# Designing a nanobody against a Spiroplasma zinc ribbon protein

The target is a zinc ribbon domain-containing protein from an unclassified Spiroplasma, possibly just one domain of it. The binding site spans helices and loops.

Target sequence: MSDGNKNYKKCQSCALAINNDKNRGTNEDGTLSAKYCWHCYKNGQFTQPNINCDEMQQISFSFFKKQHPIKAFFFRKSYFKAIAKLSRWMDKNK

Starting nanobody: EVQLVESGGGLVQAGGSLRLSCVASGITVEDSLLAWYRQPPGNERDWVATIVERLSVYADSVKGRFTVSRDNAKNTLYLQMNSLEPEDTATYYCWDIFNRIWGQGTLVTVSS

Here is the predicted structure of the unmutated complex.
């Protein structure tokens, strides 16, 4: 993986930070994903393939709330909007 | 230290039912992002169900047959499996998504 200039800093499915390689998912050939985290993407496939955006918003927000409870208290709506703009949810073909 | 301990697996006839338990320590299941996965013999682990707060989401292959739930007083996650099929044969794992912790697994064998 050599994606220093085309950095997705956050997972395009759930917004988990992926600037740390240990948090990156894997492509079918075993290389690290440029776009997705380990929770969402393994061996070139989404781990929860039939989940929809509304469900991912709730799951991701639960994770965010545990990490940042004060921010979560104030920014729920903004966080949900941010998830909906991630490329997984903007791309109906996958 | 987070620990997840699955139990309730066993041999069951096709069409039967089984309830798996995952007892947690070091976390509160009520406030956690938890999932069930299963590993069929000779295969990789496959997602089965995820539960967080009031949301339950299922793999298409188990929808309508499996129900995930929790008992907060016992700090336990459950998977109720109905209408079991031989293809459901697998070792079932409880998974704490946030902490990336697996349980030891419990084997379910469904005979035809």
């Amino acid at each position: 993986m050599s994606d220093g200039n085309k950095n997705y800093k956050k997972c395009q499915s759930c917004a988990l930070a992926i600037n740390n390689d240990k948090n990156r998912g894997t492509n079918e050939d075993g290389t690290l994903s440029a776009k997705y985290c380990w929770h969402c993407y393994k061996n070139g496939q989404f781990t929860q393939p039939n989940i929809n955006c509304d469900e991912m918003q709730q799951i991701s927000f639960s994770f965010f709330k545990k990490q940042h409870p004060i921010k979560a208290f104030f920014f729920r709506k903004s966080y949900f909007k941010a998830i909906a703009k991630l490329s997984r949810w903007m791309d109906k073909n996958k | 230290e987070v620990q997840l301990v699955e139990s309730g697996g066993g041999l069951v006839q096709a069409g039967g039912s089984l309830r798996l338990s995952c007892v947690a320590s070091g976390i509160t299941v009520e406030d956690s992002l938890l999932a069930w996965y299963r590993q069929p013999p000779g295969n990789e682990r496959d997602w089965v169900a995820t539960i967080v707060e009031r949301l339950s989401v299922y793999a298409d292959s188990v929808k309508g047959r499996f129900t995930v739930s929790r008992d907060n007083a016992k700090n336990t996650l459950y998977l109720q499996m109905n209408s079991l099929e031989p293809e459901d044969t697998a070792t079932y794992y409880c998974w704490d998504i946030f902490n990336r912790i697996w349980g030891q697994g419990t084997l379910v064998t469904v005979s035809s």

Numbering runs sequentially along each chain, not by an antibody scheme. All structures and binding outcomes here are computed, and none is measured. Each round mutates the baseline, the best design so far, and only mutations that improve on it carry forward. Residues belong to the nanobody unless marked as the target's.

## Round 1

In CDR2, V52 touches target I59, L55 lies against target E55, Q58 and I59, and A59 grazes target N50. In CDR3, F98 meets target F63, K66 and Q67. What does V52L/L55M/A59S/F98Y do?

Predicted binding is stronger, making this the baseline. L52 adds target Q58 and S62, M55 and S59 keep the old contacts, and Y98 hydrogen-bonds to target S62. Fuller coverage of the helix may outweigh the lost E53 salt bridge to target K65 and R100 hydrogen bond to target K22.

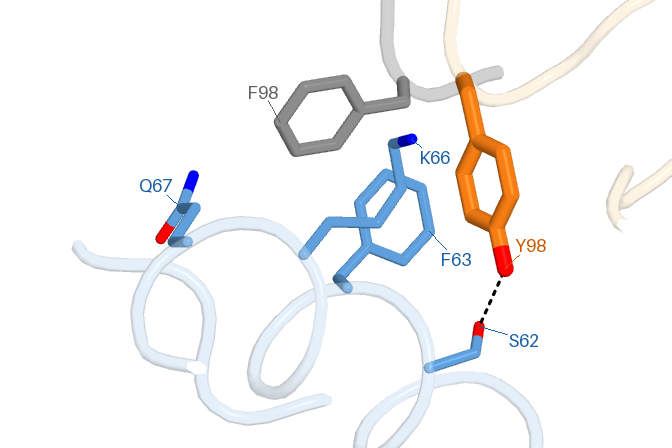
F98Y beside target S62, F63, K66 and Q67, with the old side chain gray, the new one orange and the target blue. Dashes in these pictures mark polar contacts in a single prediction; a bond that most other predictions lack is treated as absent in the text.

## Round 2

V57 touches target I51 and E55, Y58's backbone hydrogen-bonds to target N50, and Y98 engages target S62, F63 and K66. How does V57I/Y58V/Y98P fare?

Predicted affinity falls sharply. Positions 57 and 58 keep their contacts, but P98 retains only target F63. Proline, small and rigid, is the likeliest culprit.

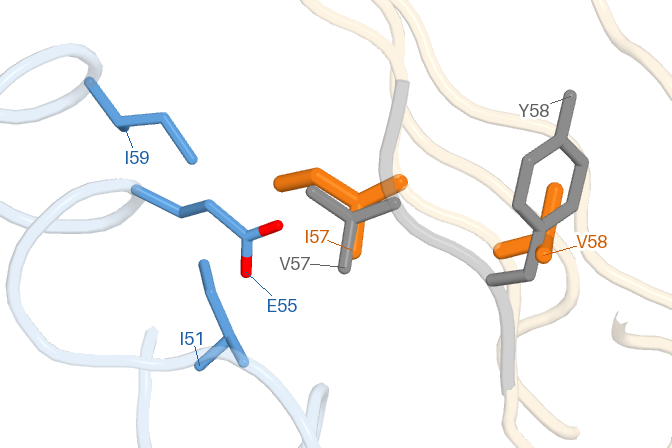
V57I/Y58V near target I51, E55 and I59.

## Round 3

S59 grazes target N50, W95 rests on target W38, and I97 meets target H39 and F63. What follows from S59V/W95T/I97D?

The set is predicted to be beneficial and becomes the baseline. V59 stays peripheral and T95 has no steady contact, but D97 hydrogen-bonds to target H39. Y98 now lies against target C14, H39 and F63. A carboxylate suits histidine, which may offset the lost tryptophan packing.

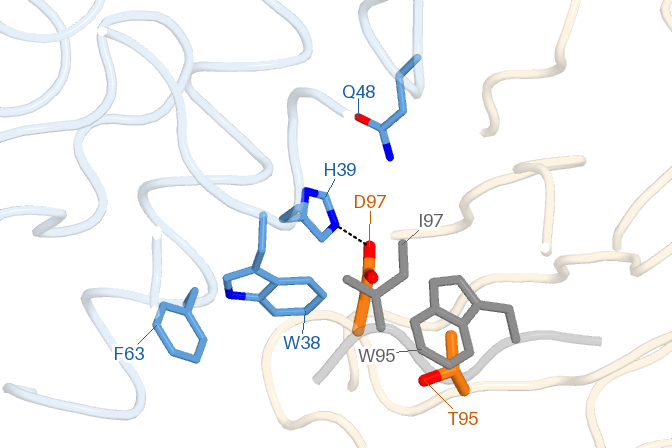
I97D/W95T with target W38, H39, Q48 and F63.

## Round 4

L52 covers target Q58, I59 and S62, Y58's backbone bonds to target N50, and N99 brushes target F63. What comes of L52I/Y58M/N99S?

Predicted binding is far weaker, with no reliable placement of the nanobody. Isoleucine branches nearer the backbone than leucine and may fit the helix poorly, though no mutation is tested alone.

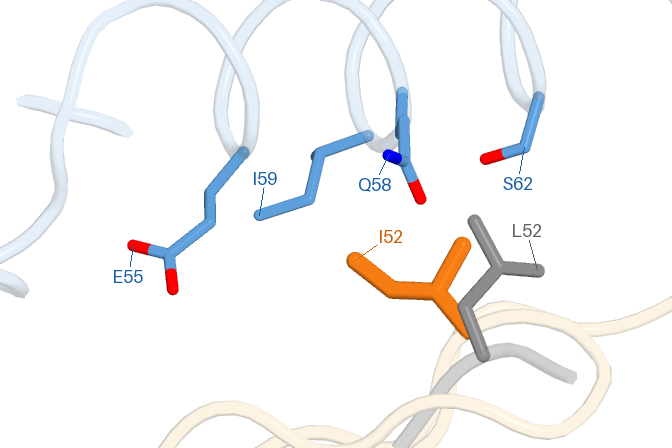
L52I beside target E55, Q58, I59 and S62.

## Round 5

S32 grazes target K66, M55 lies on the target helix, D97 bonds to target H39, and R100 rests on target W38. What about S32P/M55R/D97Y/R100T?

These are predicted to diminish binding greatly, leaving the pose uncertain. Plausibly, tyrosine cannot replace the carboxylate, and threonine is too short to cover the tryptophan.

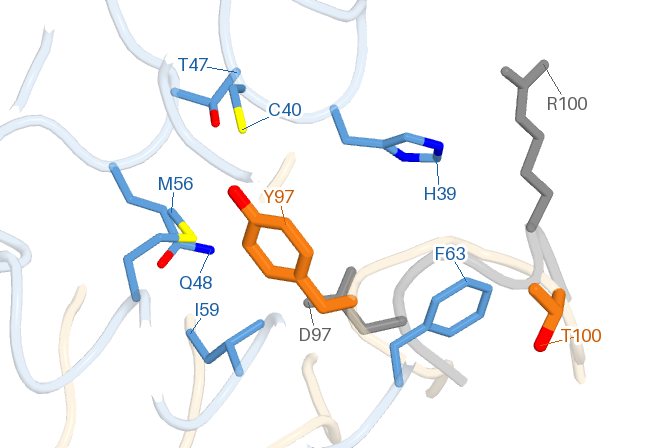
D97Y/R100T amid target H39, Q48, I59 and F63.

## Round 6

M55 touches target E55, Q58 and I59, Y98 meets target C14, H39 and F63, and R100 contacts target W38. Where does M55N/Y98T/R100L lead?

Predicted affinity drops steeply, and no dependable complex emerges. Each side chain shortens, probably sacrificing packing in both loops.

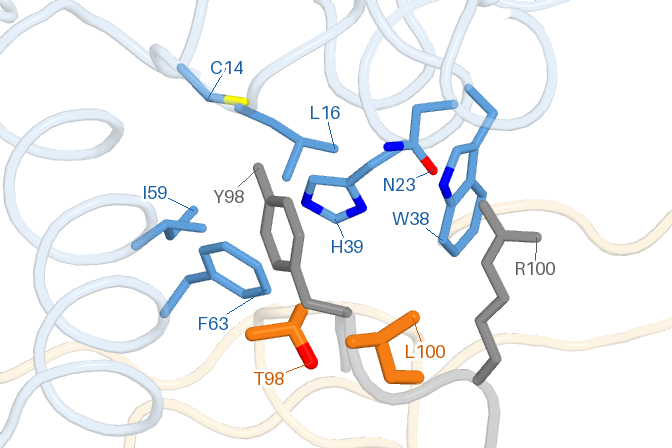
Y98T/R100L near target C14, W38, H39 and F63.

## Round 7

V57 leans on target E55, Y58's backbone holds target N50, and R100 lies against target W38. How does V57K/Y58S/R100V compare?

It is computed to be highly unfavorable, without a credible pose. Lysine could in principle pair with glutamate, but any such gain may be swamped by removing arginine from the aromatic ring.

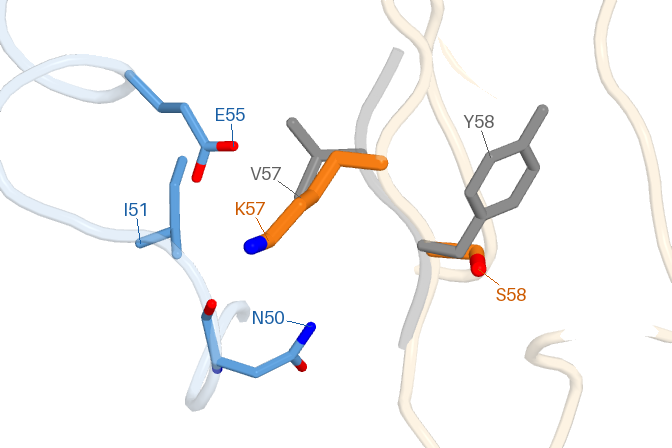
V57K/Y58S overlaid on the baseline pose, with target N50, I51 and E55.

## Round 8

T50 brushes target Q48 and I59, Y58's backbone bonds to target N50, and Y98 sits against target C14, H39 and F63. What does T50D/Y58V/Y98G bring?

The combination is predicted to be severely deleterious, and its orientation is unresolved. Glycine removes the ring entirely, while aspartate may put charge too near the nonpolar target I59.

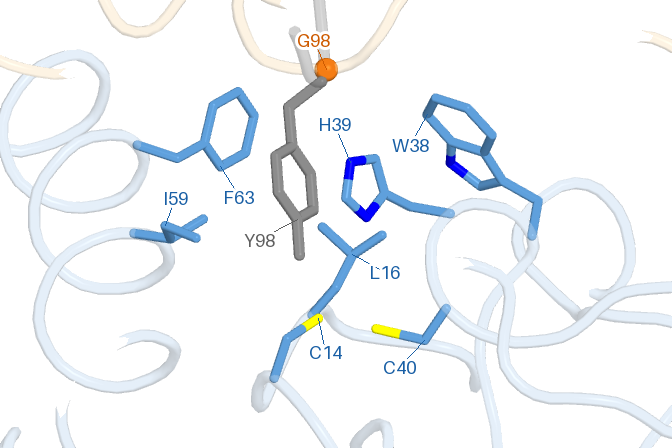
Y98G overlaid on the baseline pose, with target C14, H39 and F63.

## Round 9

D31 grazes target K66 and N99 grazes target F63, while Y98 packs against target C14, H39 and F63 and hydrogen-bonds to that histidine. What happens with D31N/Y98F/N99I?

Predicted binding is much weaker. N31 remains marginal, I99 makes no lasting contact, and F98 keeps only target F63. The backbone bond to target N50 shifts from Y58 to D60. Tyrosine's hydroxyl may help seat the ring.

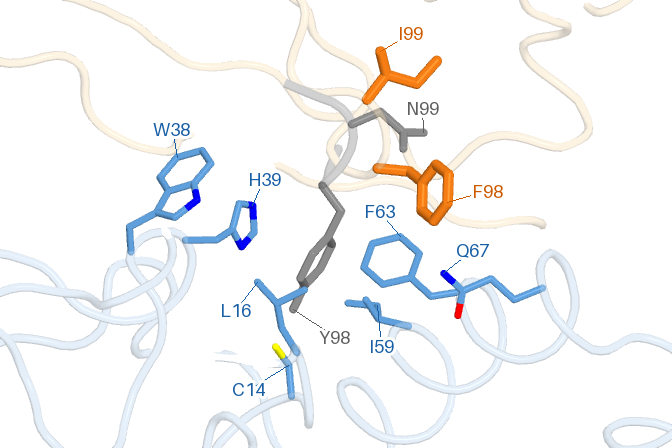
Y98F/N99I near target C14, H39, F63 and Q67.

## Round 10

L52, M55 and V57 line the target helix from E55 to S62, and Y98 contacts target C14, H39 and F63. What is the effect of L52D/M55S/V57K/Y98S?

Predicted affinity plummets, with no trustworthy pose. Polar and charged replacements probably strip away much of the hydrophobic contact surface.

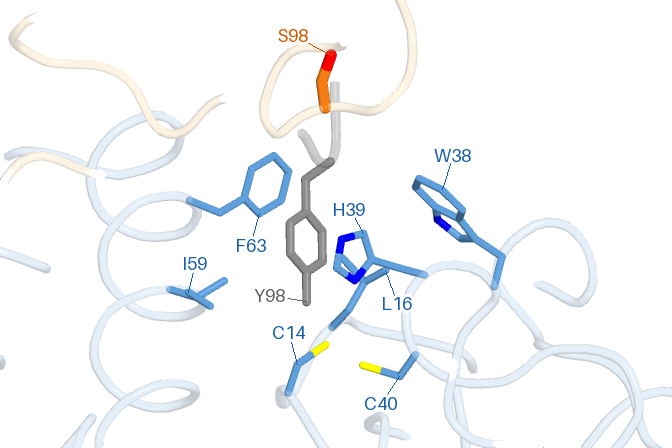
Y98S overlaid on the baseline pose, with target C14, L16, H39 and F63.

## Round 11

L52 meets target Q58, I59 and S62, V57 touches target E55, and Y58's backbone bonds to target N50. How does L52H/V57N/Y58T turn out?

It is predicted to diminish binding markedly, and the placement is uncertain. CDR3 is unchanged, suggesting that nonpolar CDR2 packing matters in its own right.

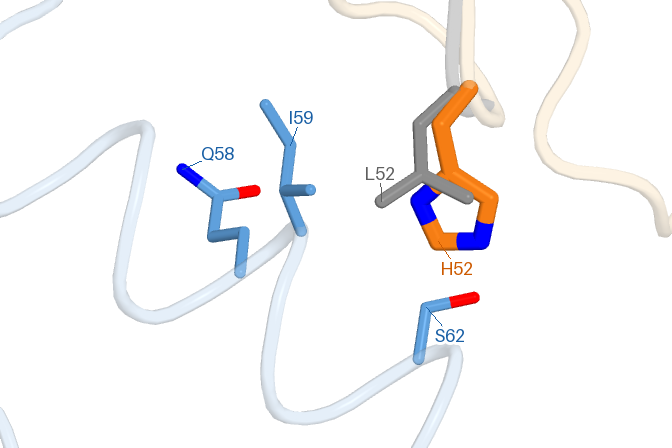
L52H beside target Q58, I59 and S62.

## Round 12

L33 in CDR1 touches target I59, Y58's backbone bonds to target N50, and D96 has no steady contact. What results from L33S/Y58I/D96N?

The set is predicted to boost binding and becomes the baseline. S33 only skims target I59 and S62, I58 keeps the backbone bond, and N96 still lacks a steady partner. The gains lie elsewhere: T50 packs against target I59, while W47 and D60 engage target N50 more closely. The smaller residue at 33 may let the nanobody settle differently.

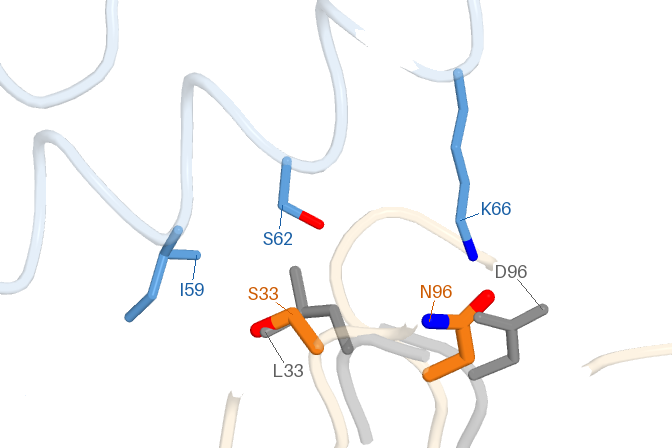
L33S/D96N near target I59, S62 and K66.

## Round 13

L52 and M55 lie along the target helix, and I58's backbone bonds to target N50. R100 now hydrogen-bonds to target N23 and the backbone of target K22, besides touching target W38. What does L52F/M55L/I58F/R100N do?

It is computed to be strongly unfavorable. F52 gains target I59, L55 loses it, and F58 keeps the backbone bond. N100 retains only target W38, and D60 loosens its hold on target N50. The lost hydrogen bonds probably outweigh a new one from Y37 to target Q48.

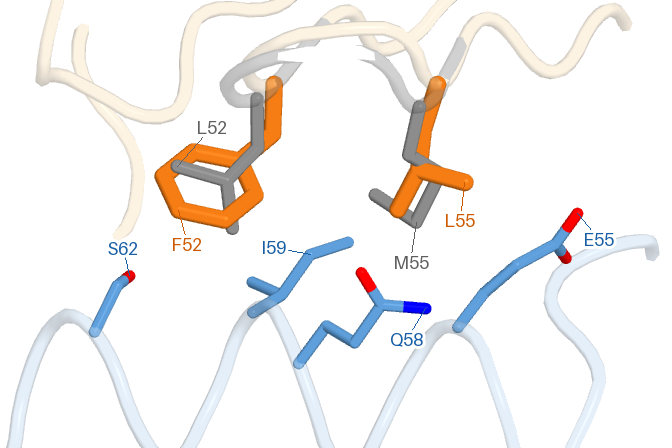
M55L/L52F against target E55, Q58, I59 and S62.

## Round 14

S33 skims the target helix, D97 bonds to target H39, and Y98 contacts target C14, L16, H39 and F63. How does S33G/D97Y/Y98R perform?

Predicted binding is far weaker, and no convincing pose appears. The carboxylate is gone, and arginine likely suits this largely nonpolar patch poorly.

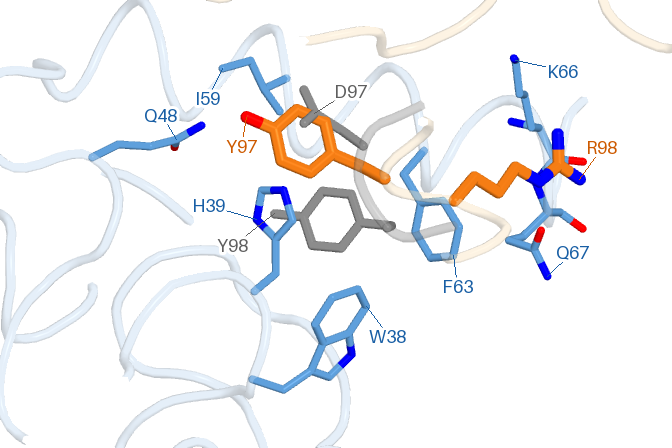
Y98R/D97Y overlaid on the baseline pose, with target W38, H39, I59 and F63.

## Round 15

S32 hydrogen-bonds to target K66, I58's backbone holds target N50, and Y98 covers the patch around target F63. What follows from S32E/I58T/Y98S?

Predicted affinity falls heavily, leaving the complex ill-defined. Glutamate might pair with the lysine, but serine probably cannot fill the space tyrosine vacates.

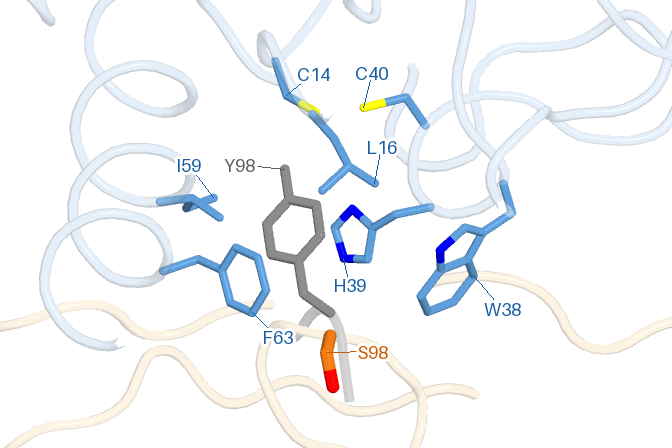
Y98S overlaid on the baseline pose, with target C14, L16, H39 and F63.

## Round 16

I58's backbone bonds to target N50, Y98 meets target C14, L16, H39 and F63, and R100 engages target K22, N23 and W38. What comes of I58T/Y98K/R100K?

The trio is predicted to be highly deleterious, with no reliable pose. Lysine offers neither tyrosine's ring nor arginine's flat, hydrogen-bonding head, so preserving charge at 100 may not suffice.

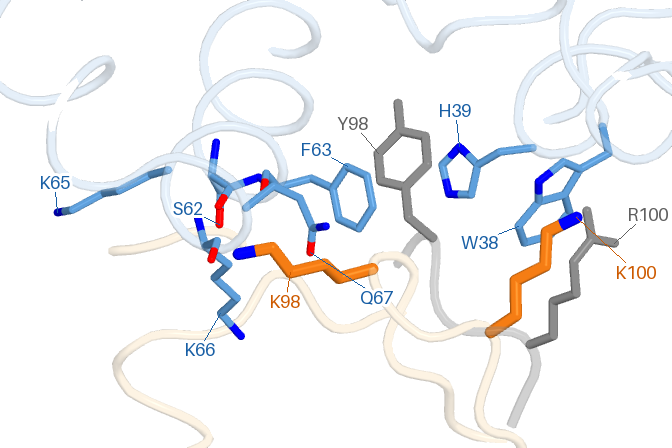
Y98K/R100K overlaid on the baseline pose, with target W38, H39, F63 and K66.

## What the target wants

The best design comes from round 12. It carries L33S/V52L/L55M/Y58I/A59V/W95T/D96N/I97D/F98Y, has a confidently modelled interface, and is predicted to bind far more strongly than the start.

Final nanobody: EVQLVESGGGLVQAGGSLRLSCVASGITVEDSSLAWYRQPPGNERDWVATILERMSVIVDSVKGRFTVSRDNAKNTLYLQMNSLEPEDTATYYCTNDYNRIWGQGTLVTVSS

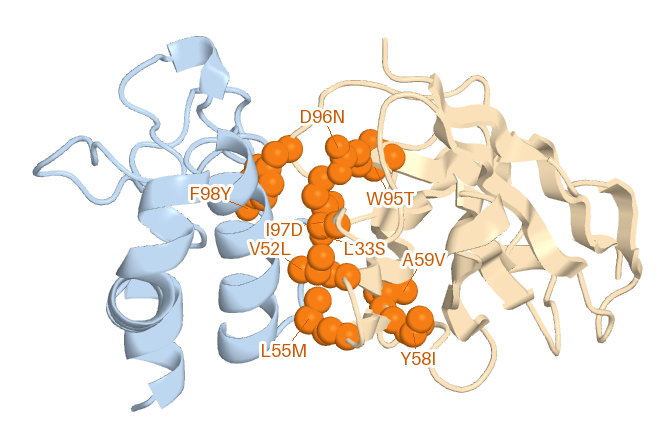
The final complex, with the target pale blue, the nanobody pale orange and mutated side chains as orange spheres.

Because mutations always come in groups, individual preferences are inferences. In CDR3, the predictions favor tyrosine at 98 against target C14, L16, H39 and F63, aspartate at 97 for target H39, and arginine at 100 for target K22, N23 and W38.

In CDR2, they favor nonpolar L52, M55 and V57 along the target helix. Position 58 bonds to target N50 through its backbone and accommodates tyrosine or isoleucine. W47, T50 and D60 hold the target's Q48 to N50 loop, while S32 and E44 pair with target K66 and K42, respectively.

The predictions argue against replacing Y98, shortening R100, putting bulk at 97, or adding polar or charged side chains at 52, 55 and 57.